User: How can a nanobody grip a surface where hydrophobic side chains lie among charged ones and exposed loop backbone? The target is a DUF3024 domain-containing protein from Flexivirga.

Target sequence: MVWRRKIPETDVARLQRWCDSKVPPGARHEVRIEYHIRGAFVTLCESRPHWSGDGGWTHRKFFQLRYYEDERQWGLYYYKPYTDRWGRYARGGVHSGSMVQMLEEVDFNSGRIFSDRF

Starting nanobody: QLQLVETGGGLVKPGGSLRLSCVVSGFNVRYLIMAWVRQAPGKELEWVSSINGMFGRTDYEDSVKGRFTISTDNAKNTLYLQMSSLKPEDTAVYYCARARYFDGYSIGALDHWGQGTQVTVSS

Advisor: It has to cover nonpolar patches while giving buried polar groups partners. All structures and binding effects here are computed, with none measured. Numbering runs sequentially along each chain, and each candidate is compared with the parent sequence, the best design so far.

User: What does M54L+R57S do in CDR2?

Advisor: The modelled interaction gets stronger, so this becomes the parent sequence. Leu54 keeps methionine's hydrophobic contacts with target Val31 and Ile33 but leaves Lys22 and Val23. Ser57 gives up a salt bridge to target Glu46 and sits against Gly111 and Phe114. The binder shifts, perhaps settling better with shorter side chains, though neither substitution can be credited alone.

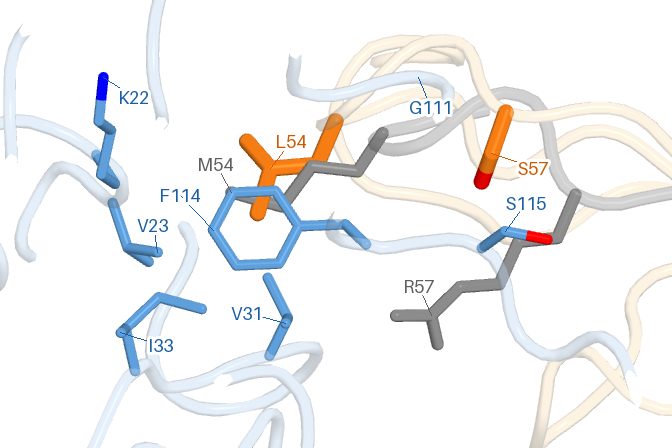
M54L+R57S near target Val31, Ile33 and Phe114, with old side chains gray, new ones orange and target residues blue. These views use one predicted model apiece and draw its polar contacts as dashes; the text counts only contacts that most of the models share.

User: And F27Y+F102W+G108L?

Advisor: The modelled interface improves, and all three carry forward. Trp102 lies against target Trp51 and makes a backbone hydrogen bond there, whereas Phe102 has no steady partner in the parent sequence. Binder Tyr101 gains a hydrogen bond to target Glu46. Tyr27 only grazes target Glu30, and Leu108 makes no lasting contact.

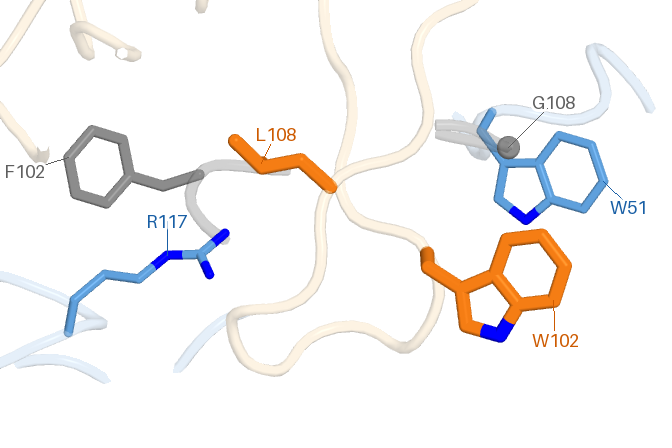
F102W+G108L near target Trp51 and Arg117, with the old binder overlaid on the new pose.

User: What about W102F+L108G?

Advisor: This is expected to be a much weaker binder. Residue 102 moves from target Trp51 to Arg60 and Phe118, while binder Tyr101 loses target Glu46, Arg48 and Arg60. Neither residue at 108 has a steady contact, so any effect there may come through loop shape.

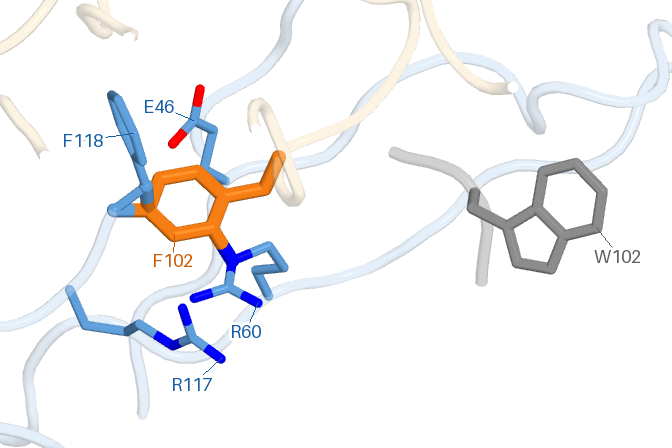
W102F near target Arg60 and Phe118, with the old binder overlaid on the new pose.

User: How does R98H+Y101S+W102V+Y105E fare?

Advisor: The modelled interface deteriorates sharply. His98 lacks arginine's salt bridge to target Glu30, and Ser101 trades tyrosine's contacts for a backbone bond with target Trp51, which Val102 still touches. Glu105 loses hydrogen bonds to target Arg60 and Pro81. Any of these CDR3 losses could contribute.

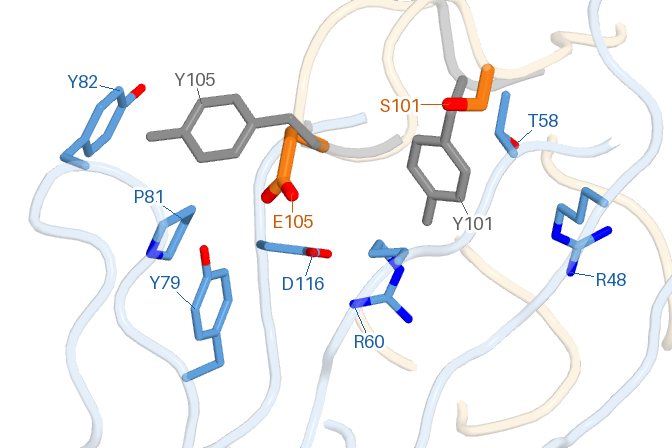
Y101S+Y105E near target Arg48, Arg60 and Pro81.

User: What follows from I33V+R98Y+W102F+D111G?

Advisor: It is predicted to destabilize the complex greatly. Binder Val33 still meets target Arg48, and Phe102 meets target Trp51 without the backbone bond. Neutral Tyr98 cannot form the salt bridge to target Glu30, a plausible cost, while Gly111 gives up only a glancing contact.

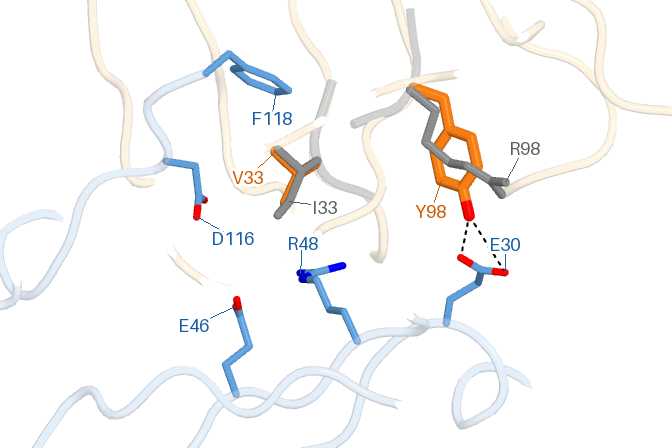
I33V+R98Y near target Glu30, Arg48 and Asp116.

User: And W102F+S106N?

Advisor: Predicted binding is about unchanged, so the parent sequence stays. Phe102 remains against target Trp51. Asn106 hydrogen-bonds to target Arg60 as binder Tyr105 loses its backbone bond there, possibly an even exchange.

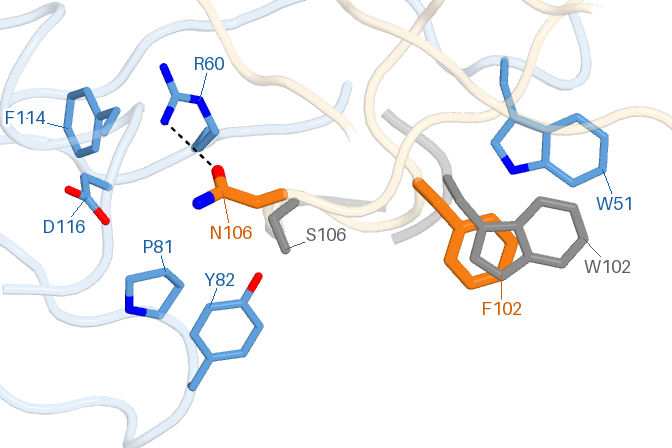
W102F+S106N near target Trp51 and Arg60.

User: What about W102F+S106N+L108G?

Advisor: The modelled interaction gets weaker. Phe102 leaves target Trp51, Asn106 has no steady partner, and binder Tyr101 loses its bond to target Glu46. Only L108G separates this from the previous candidate, so leucine helps here without steadily touching the target, perhaps because glycine loosens CDR3.

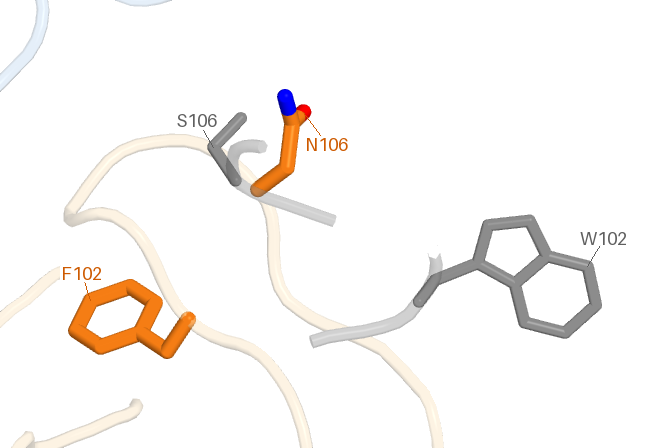
W102F+S106N, with the old binder overlaid on the new pose.

User: What happens with Y31F+N52G+Y105F?

Advisor: A far weaker binder is expected. Phe31 preserves tyrosine's contacts with target Pro24, Ala27, Val31 and Arg48. However, Gly52 has no amide side chain to bond with target Glu46, Phe105 loses target Arg60 and Pro81, and the binder shifts. The lost polar contacts seem the likelier cause.

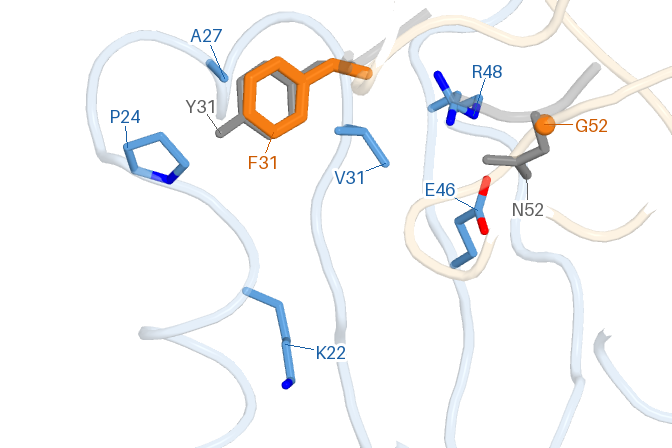
Y31F+N52G near target Pro24, Val31 and Glu46.

User: And Y31R+L108I?

Advisor: The modelled interaction gets much weaker, and the binder cannot be placed reliably. Arginine replaces the ring that covers target Pro24, Ala27 and Val31, and a charge probably suits that nonpolar patch poorly. A contribution from Ile108 cannot be excluded.

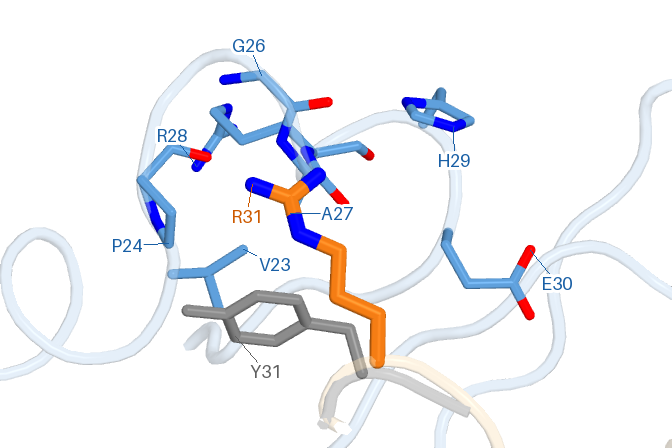
Y31R overlaid on the parent sequence's pose, near target Pro24, Ala27 and Glu30.

User: How about W102V+G104Y?

Advisor: The modelled interface holds roughly level, and the parent sequence is kept. Val102 still rests on target Trp51, suggesting that this contact does not require a large ring. Like the glycine it replaces, Tyr104 only brushes the target, now at Pro81.

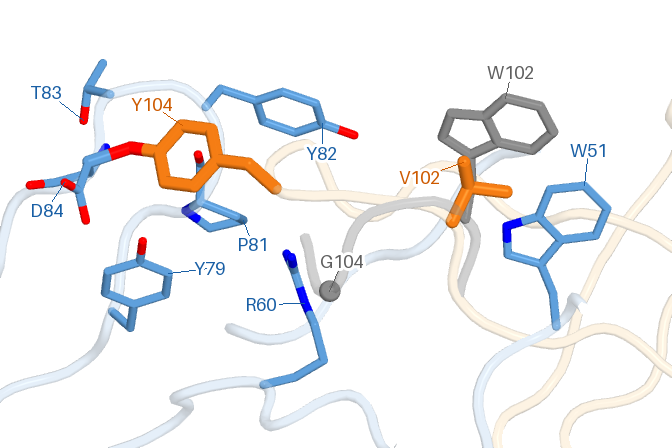
W102V+G104Y near target Trp51 and Pro81, with the old binder overlaid on the new pose.

User: What does F55H+Y101F+G104R do?

Advisor: The prediction is a strongly destabilized complex, with no dependable structure. Judging from the parent sequence, His55 would bring polarity to target Ile33, Phe62 and Phe114, Phe101 would lack the hydroxyl that bonds to target Glu46, and Arg104 would add positive charge near target Arg60.

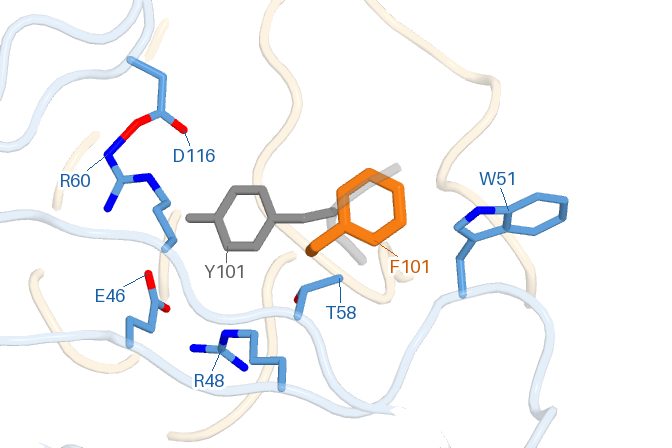
Y101F overlaid on the parent sequence's pose, near target Glu46, Arg48 and Arg60.

User: And Y31T+Y101Q+G104N?

Advisor: The modelled interface deteriorates severely, leaving the new contacts uncertain. Two binder rings disappear, one from the patch around target Pro24 and one from target Arg48 and Arg60. Lost packing is plausible, and Asn104 might also restrict the loop.

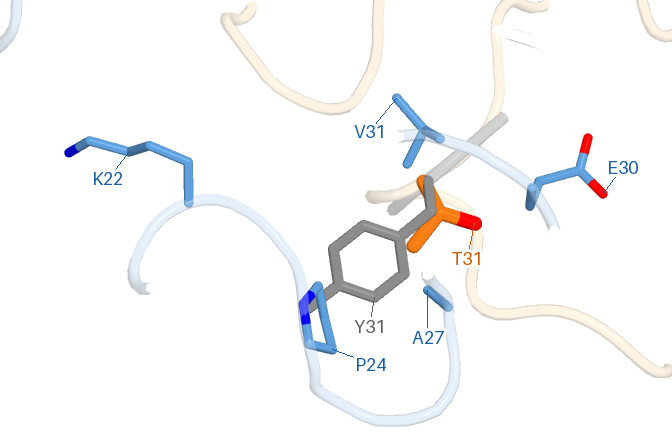
Y31T near target Pro24, Ala27 and Val31.

User: How does I33V+D59Y+Y101G compare?

Advisor: It is expected to be a weaker binder. Val33 keeps target Arg48, but Tyr59 moves from target Arg117 to Phe114 and Phe118. Gly101 loses tyrosine's bond to target Glu46 and only skims the surface. In the shifted pose, binder Trp102 packs against target Arg60 instead of Trp51.

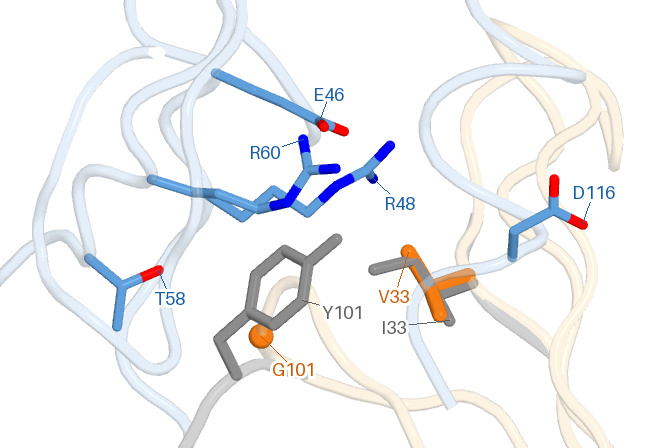
I33V+Y101G near target Glu46, Arg48 and Arg60.

User: What about Y27F+Y101G+W102F+S106N?

Advisor: This is predicted to stabilize the complex, and it becomes the parent sequence. The pose changes, with Gly101 bonding backbone to backbone with target Pro49. Phe102 lies across target Glu46, Ser47, Arg48, Thr58 and Arg60, roughly Tyr101's former site. Binder Asp103 gains a salt bridge to target Arg60, while binder Arg100 swaps one with target Glu30 for a bond to the Trp51 backbone. Phe27 and Asn106 make little contact.

Since W102F+S106N alone is neutral, the gain involves Y27F, Y101G or both. Glycine may make room for Phe102, which would fit its different showing beside Trp102 in the previous candidate.

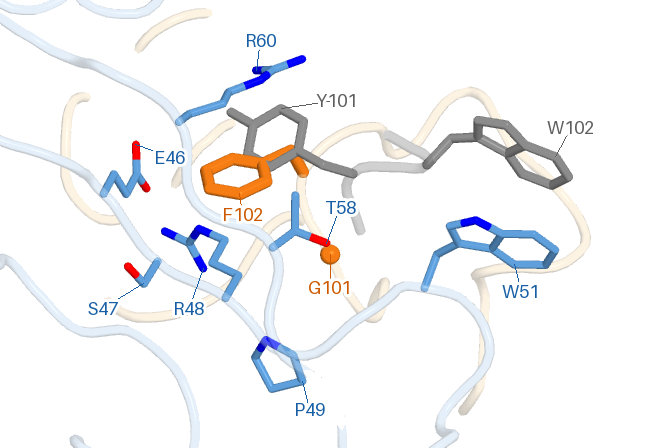
Y101G+W102F near target Glu46, Arg48, Pro49 and Arg60.

User: And N52D+S57T+R100Q+G101Q?

Advisor: The modelled interaction gets far weaker, and no trustworthy pose emerges. Asp52 would face the like charge of target Glu46, Gln100 may lose arginine's hold on the target's Trp51 loop, and Gln101 may disturb the backbone bond to target Pro49. Thr57 replaces a serine at the fringe of the interface. Their effects cannot be separated.

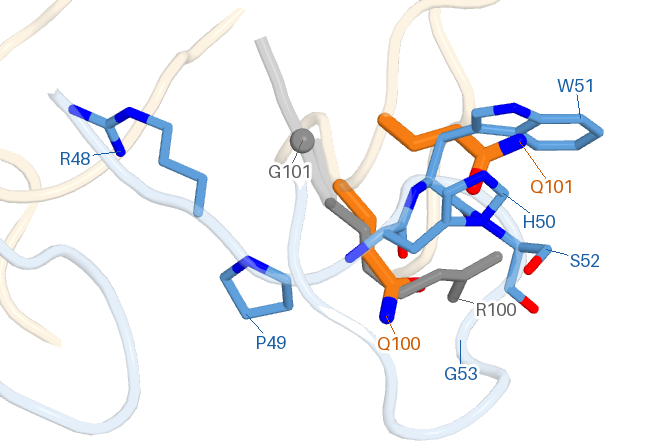
R100Q+G101Q overlaid on the parent sequence's pose, near target Pro49, His50 and Trp51.

User: What does L32A+F102H+Y105F do?

Advisor: The modelled interface deteriorates. Ala32 loses leucine's contact with target Glu30, while Phe105 stays on target Arg117. His102 occupies phenylalanine's site and adds hydrogen bonds to target Glu46 and Thr58. Those bonds may not repay the cost of burying a polar ring, although the other substitutions could be responsible.

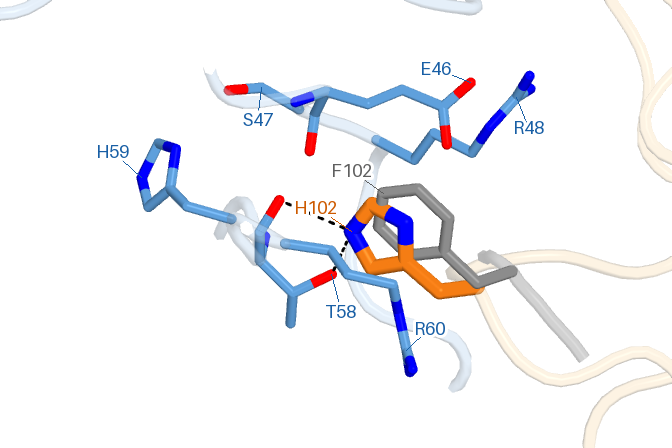
F102H near target Glu46, Thr58 and Arg60.

User: Which design comes out best, and what does this target want?

Advisor: The best carries M54L+R57S+Y101G+S106N+G108L relative to the start. It is expected to be a much stronger binder, with moderate confidence in its modelled interface.

Final sequence: QLQLVETGGGLVKPGGSLRLSCVVSGFNVRYLIMAWVRQAPGKELEWVSSINGLFGSTDYEDSVKGRFTISTDNAKNTLYLQMSSLKPEDTAVYYCARARGFDGYNILALDHWGQGTQVTVSS

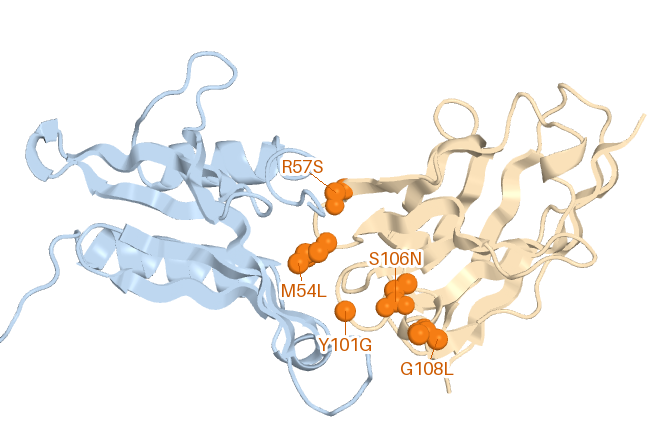
The final complex, with the target pale blue, the binder pale orange and side chains that differ from the start as orange spheres.

The predictions favor an aromatic ring at binder position 31 over target Pro24, Ala27 and Val31, and hydrophobic Leu54 and Phe55 around target Ile33. In CDR3 they favor Gly101 paired with Phe102, whose ring covers the target strands bearing Arg48 and Arg60, along with Arg100 and Leu108 against target Trp51. Around this core, neutral Asn52 bonds to target Glu46 and Arg48, while binder Asp59, Arg98 and Asp103 pair with target Arg117, Glu30 and Arg60, respectively.

They disfavor glycine at binder position 108, charged or small residues at 31, and replacing Asn52, Phe55 or Arg98. Except at 108, those cautions rest on candidates that combine several substitutions.